Side chains at the interface between a minibinder and Tim10

The starting design is a helical minibinder of 74 residues: NEIAEKHLNTNRRLLRYFVSVLSAKDPELRKEYKKVADEAIEEMKEAAKEGSSWAIDKITEEALEKFKEIVRKR

Its target is the mitochondrial import inner membrane translocase subunit Tim10 of Caenorhabditis briggsae: MATDAQMAQVAELEVEMMSDMYRRMTNACQAKCIATAFKESELTKGEAVCLDRCVAKYLDVHEKLGKRLTSMSQGDEAALQKIAQQ

A model of the two together, with the target as the first chain:
């Protein structure tokens, strides 16, 4: 049975990772995709497509990190080294 | 005003994506996550009418705190 302290540490790490991902995703994708000279209030089709692709990269990274944490508890260290070299 | 409206539309899209991520991980909490996002978007609309991009960013940070509380309680 996991201790209450261990469960709290995992939950807090997940909360911090979730918030950090959102901030990084937002900052990077706005800087990459949204023009600094705003000429129109609505997102252009190009901006929307750019945001969608940018967000997908961050969602994919977040999913892979979660799987790697599970794999580490199962001793899947070699797979993590291959991912880190990509 | 156009600057703040663009900021609203950008943040609304990004926030909806984040709700999709949270809902995929915790499907039973989807309605709670969506409620936080919908309320934040309504506040951002008022901030955009006032031309305040700073207020939109502040509302985003407040929404993140609410998401954190939901996650902590699951």

The binder rests on Tim10 through its first and third helices. Helix 1 runs from the target loop around Ser41 to a hydrophobic surface around target Met18 and Tyr22. Helix 3 shares that surface and reaches nearby charged residues. All structures and outcomes here come from computation rather than measurement. Each design is compared with its parent, the best design so far.

1. With N9K and F18V, the modelled interface deteriorates. In the parent, binder Asn9 hydrogen-bonds to the backbone of target Ser41, while binder Phe18 lies against target Met18, Met21 and Tyr22. The variant cannot be placed reliably, so neither substitution can be singled out.

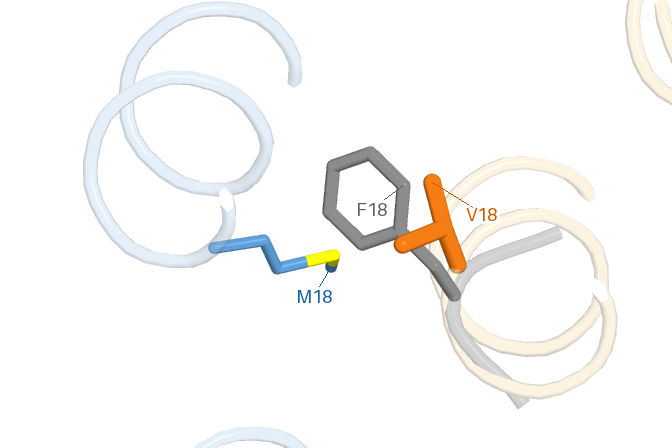
F18V near target Met18, with the old binder overlaid on the new pose, the old side chain gray, the new one orange and the target blue. Throughout, dashed lines are the polar contacts of just the one model drawn; the text follows the consensus of the predictions, so the two can differ.

2. Y17R and T60V raise predicted affinity. Binder Tyr17 hydrogen-bonds to target Asp52; arginine loses that bond but keeps contact with target Val55, and its charge may suit the acidic neighbourhood. In helix 3, binder Val60 only grazes target Tyr22, while binder Arg72 gains a salt bridge to target Glu16. Both substitutions are carried forward.

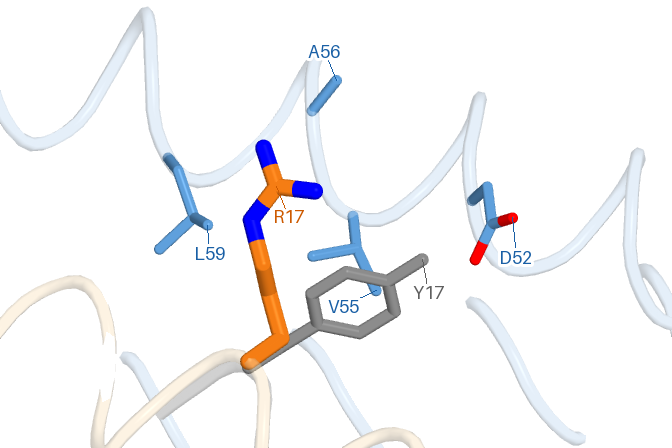
Y17R with target Asp52, Val55, Ala56 and Leu59.

3. N9K with K68L is predicted to destabilize the complex. Binder Lys9 trades the backbone hydrogen bond for a salt bridge to target Glu42. Binder Leu68 touches target Glu14, Val15 and Met18 but lacks lysine's salt bridge to target Glu16. The new contacts apparently fail to repay those lost.

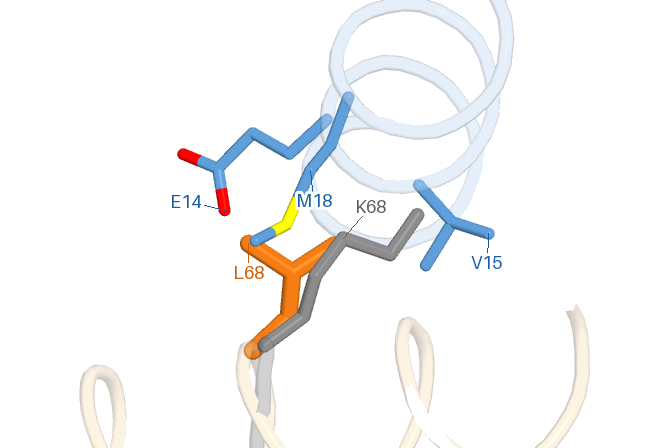
K68L with target Glu14, Val15 and Met18, the old binder overlaid on the new pose.

4. Under H7K and K68L, the modelled interaction gets much weaker. Binder His7 only brushes target Gln30, whereas binder Lys68 pairs with target Glu16. Losing that pair may matter, but no dependable pose emerges to show it.

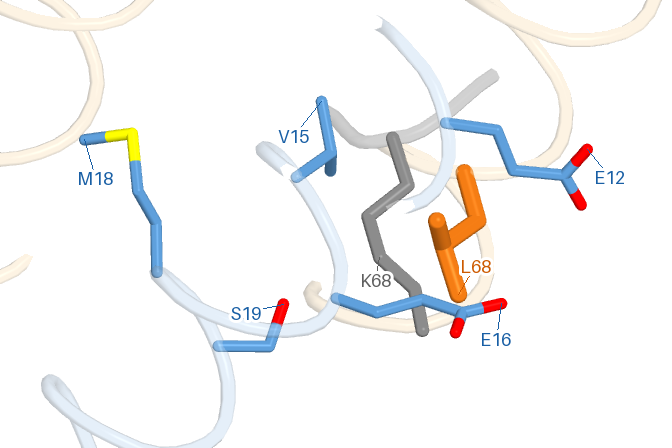
K68L among target Glu12, Val15, Glu16, Met18 and Ser19.

5. F18A and K58E make predicted affinity fall sharply. Binder Lys58 has no lasting target contact, so suspicion falls on binder Ala18, probably too small to cover target Met18 and Tyr22. The variant's placement is uncertain.

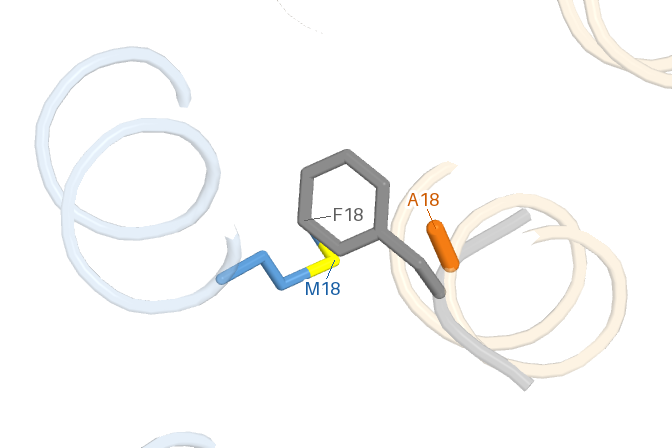
F18A near target Met18, the old binder overlaid on the new pose.

6. With E61Y and E65W, the modelled interface deteriorates greatly. Binder Glu61 forms a salt bridge with target Arg23, which binder Glu65 also skims. Bulky aromatics remove this charge complementarity from helix 3, a plausible cost, although their own contacts are unresolved.

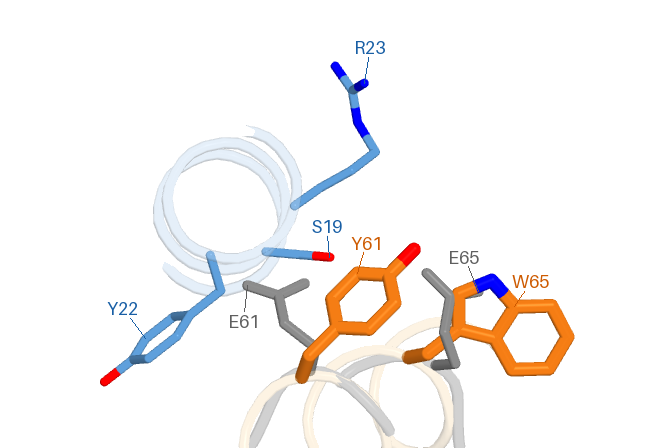
E61Y and E65W with target Ser19, Tyr22 and Arg23, the old binder overlaid on the new pose.

7. F18V and D26S are predicted to stabilize the complex. Binder Val18 gives up target Met21 but still covers Met18 and Tyr22. Binder His7 and Asn11 gain hydrogen bonds to target Gln30 and Tyr22, respectively, perhaps because the smaller side chain lets helix 1 settle differently. Binder loop position 26 has no steady contact before or after. Both substitutions are kept, and N9K now looks the likelier liability in design 1.

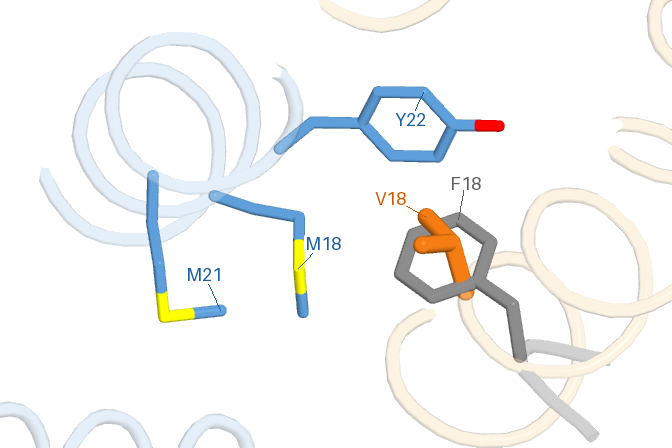
F18V with target Met18, Met21 and Tyr22.

8. N9K and K25L greatly weaken the modelled interaction, leaving no trustworthy pose. They remove polar anchors at opposite ends of helix 1: the bond from binder Asn9 to the target Ser41 backbone, and the salt bridge from binder Lys25 to target Glu14. Either loss could matter.

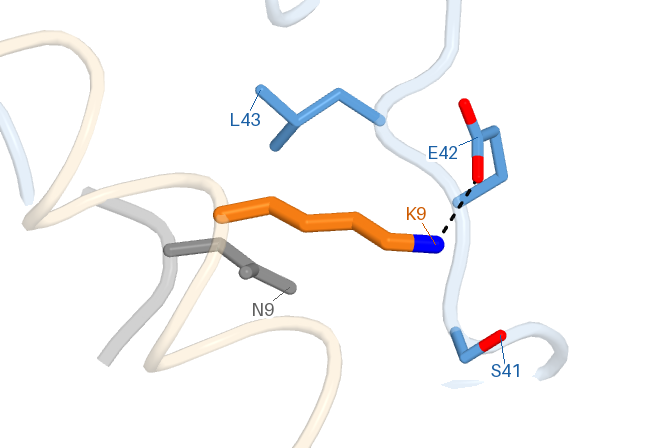
N9K beside target Ser41, Glu42 and Leu43.

9. After T10I and K68L, predicted affinity falls steeply. In the parent, binder Thr10 touches target Gln30 and Leu51, and binder Lys68 touches target Glu16. The new contacts cannot be established, but K68L has now accompanied three setbacks.

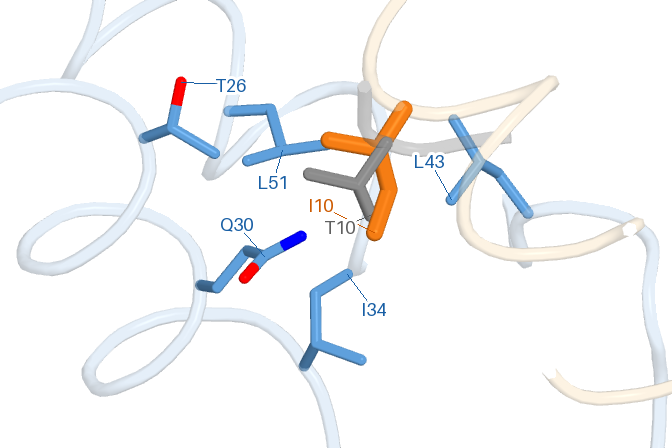
T10I among target Thr26, Gln30, Ile34, Leu43 and Leu51.

10. V21A with L29F makes the modelled interface deteriorate. Binder Val21 sits against target Met18 and Leu59, which alanine scarcely reaches. Binder Phe29, in helix 2, adds only a glancing contact with target Ala11, probably too little to replace that hydrophobic packing.

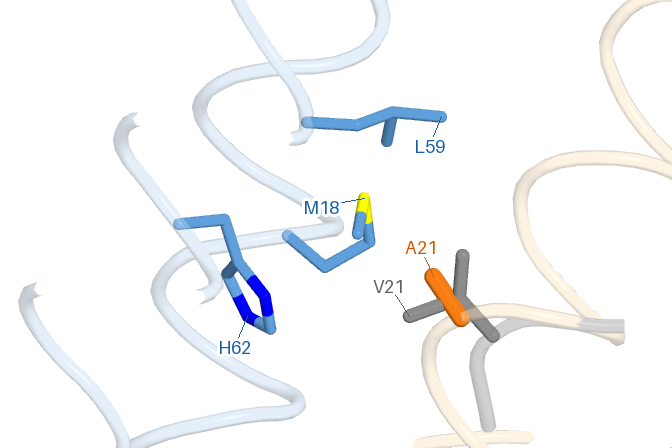
V21A with target Met18, Leu59 and His62.

11. A24K and L29F are predicted to destabilize the complex. Neither position contacts the target steadily, before or after. Elsewhere, binder Arg12 gains a salt bridge to target Glu42 and binder Lys25 loses packing against target Glu14. These mixed shifts do not explain the result.

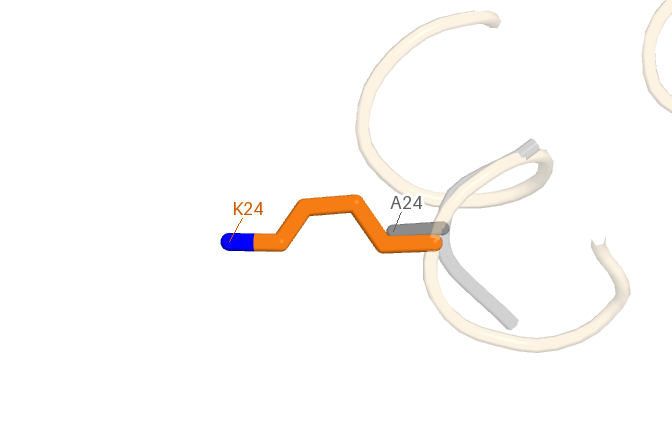
A24K, with no target residue near enough to draw.

12. With N11Y and L14S, the modelled interaction gets far weaker. Binder Asn11 hydrogen-bonds to target Tyr22, and binder Leu14 covers target Tyr22, Thr26 and Val55. Tyrosine may crowd the first site and small, polar serine may underfill the second, though the new geometry is unreliable.

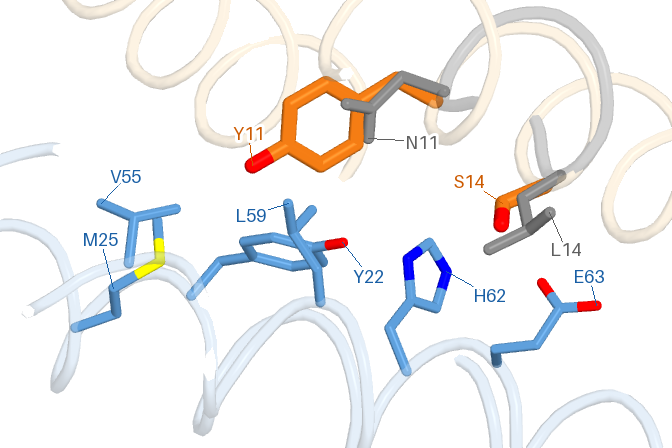
N11Y and L14S with target Tyr22, Met25, Val55 and Leu59, the old binder overlaid on the new pose.

13. L64V and K68L bring a large fall in predicted affinity, with no clear pose. Binder Leu64 reaches target Ser19 and Tyr22, which a shorter valine might miss. Binder Lys68 is also removed from beside target Glu16 again, so valine's own effect is unknown.

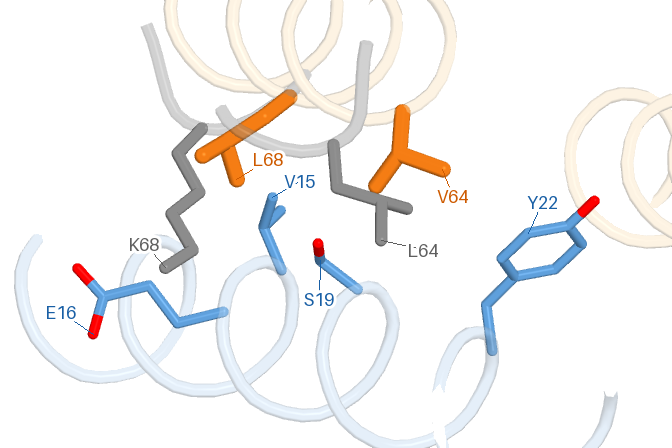
L64V and K68L with target Val15, Glu16, Ser19 and Tyr22.

14. With T10I and L14I, the modelled interface improves. Binder Ile10 keeps target Gln30 and exchanges target Leu51 for Ile34. Binder Ile14 picks up that Leu51 while retaining target Tyr22, Thr26 and Val55. The two isoleucines seem to share this largely nonpolar surface well, which points to K68L as the burden in design 9. Both are carried forward.

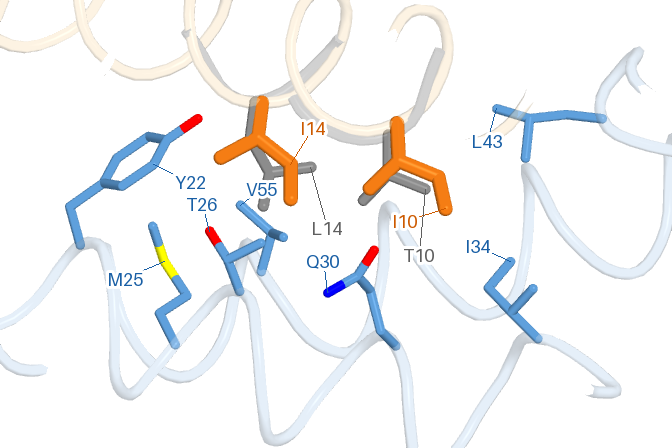
T10I and L14I among target Tyr22, Thr26, Gln30, Ile34 and Val55.

15. E5S and K25N are predicted to destabilize the complex severely. Binder position 5 touches target Ser41 either way. Binder Lys25 makes a salt bridge to target Glu14 and a hydrogen bond to target His62; shorter, neutral asparagine hydrogen-bonds to Glu14 alone. Lost charge and reach are the likelier cause.

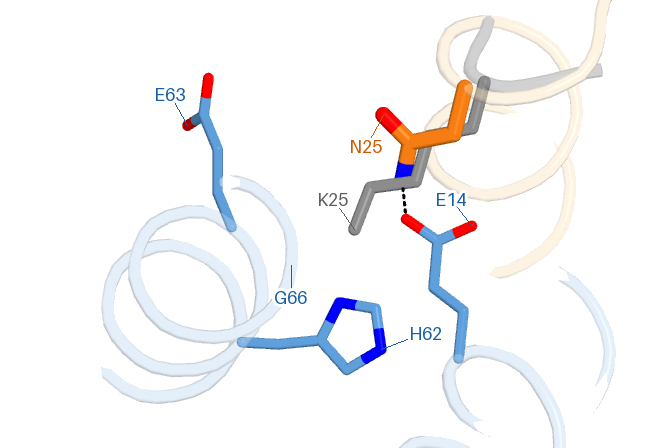
K25N with target Glu14, His62, Glu63 and Gly66.

16. R13H and I14L lower predicted affinity. Binder His13 replaces arginine's salt bridge to target Asp52 with a hydrogen bond, and binder Leu14 loses contact with target Leu51. Both charge pairing and side-chain shape may contribute.

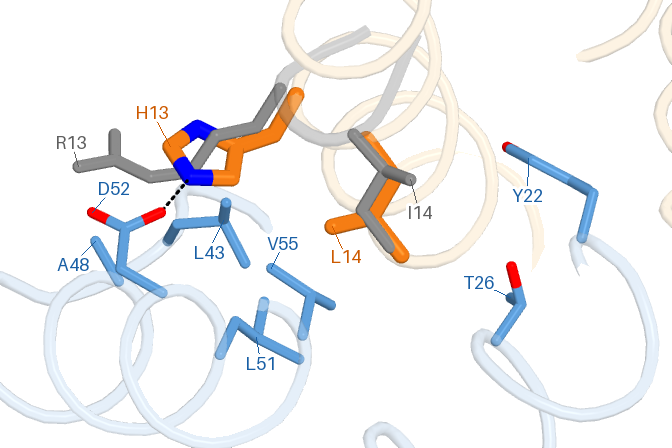
R13H and I14L with target Tyr22, Leu43, Leu51, Asp52 and Val55.

17. With R13D and L22N, the modelled interaction gets much weaker. Binder Asp13 puts a negative charge beside target Asp52, presumably turning attraction into repulsion. Polar Asn22 of the binder also surrenders most of leucine's contact with target Met18.

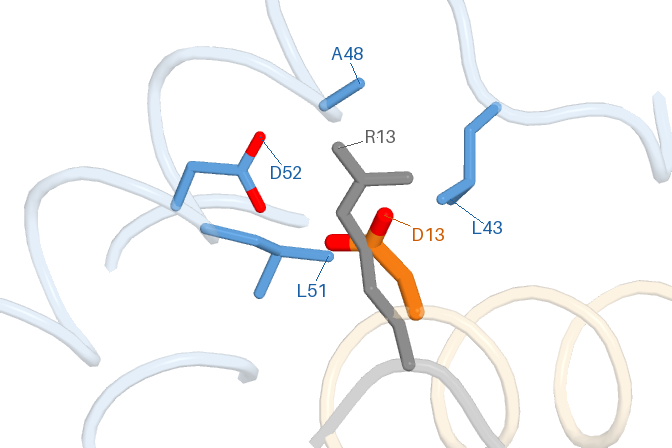
R13D with target Leu43, Ala48, Leu51 and Asp52.

18. V71W and R72K make the modelled interface deteriorate sharply. Binder Val71 fits against target Ala11, Glu12 and Val15, whereas tryptophan meets target Met18 instead. Binder Lys72 pairs with target Glu12 rather than Glu16. Helix 1 also loses the hydrogen bond from binder Asn11 to target Tyr22, suggesting that the whole binder shifts.

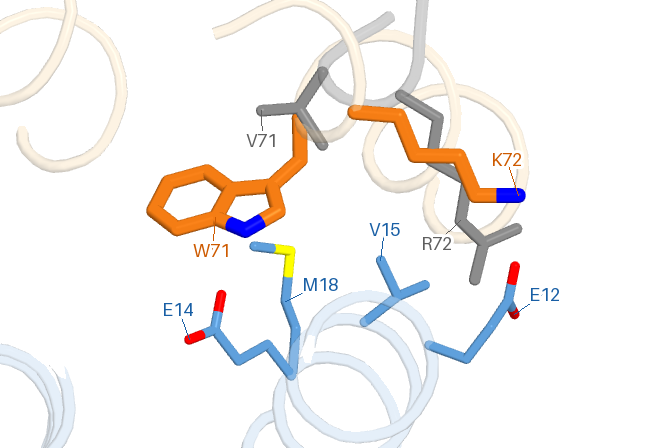
V71W and R72K with target Glu12, Glu14, Val15 and Met18, the old binder overlaid on the new pose.

The best design overall is design 14: NEIAEKHLNINRRILRRVVSVLSAKSPELRKEYKKVADEAIEEMKEAAKEGSSWAIDKIVEEALEKFKEIVRKR

It carries T10I, L14I, Y17R, F18V, D26S and T60V. Its interface is modelled with confidence, and its predicted binding is far better than that of the starting design.

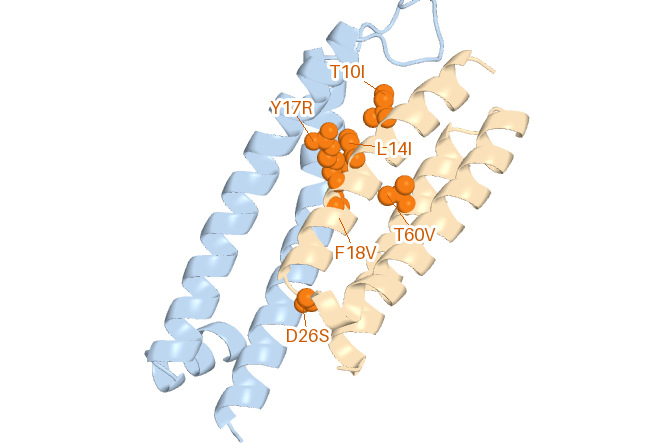
The final complex, with the target pale blue, the binder pale orange and side chains that differ from the start as orange spheres.

Against Tim10, the predictions favor a core of medium-sized aliphatic side chains. Binder Ile10 and Ile14 cover the surface spanning target Tyr22, Ile34, Leu51 and Val55, while binder Val18, Val21 and Leu22 surround target Met18. On helix 3, binder Val60 and Leu64 meet target Tyr22, and binder Val71 meets target Val15.

Around that core, they favor long, positive side chains facing acidic residues: binder Lys6 at target Glu47, binder Arg13 and Arg17 at target Asp52, binder Lys25 at target Glu14, and binder Lys68 and Arg72 at target Glu16. Binder Asn9 and Asn11 supply hydrogen bonds to the target's Ser41 backbone and Tyr22.

The predictions disfavor lysine at binder position 9, very small residues at 14, 18 or 21, loss of positive charge at 13, 25 or 68, and large aromatics at 11, 61, 65 or 71. Because every design changes two residues at once, each single-position preference remains an inference.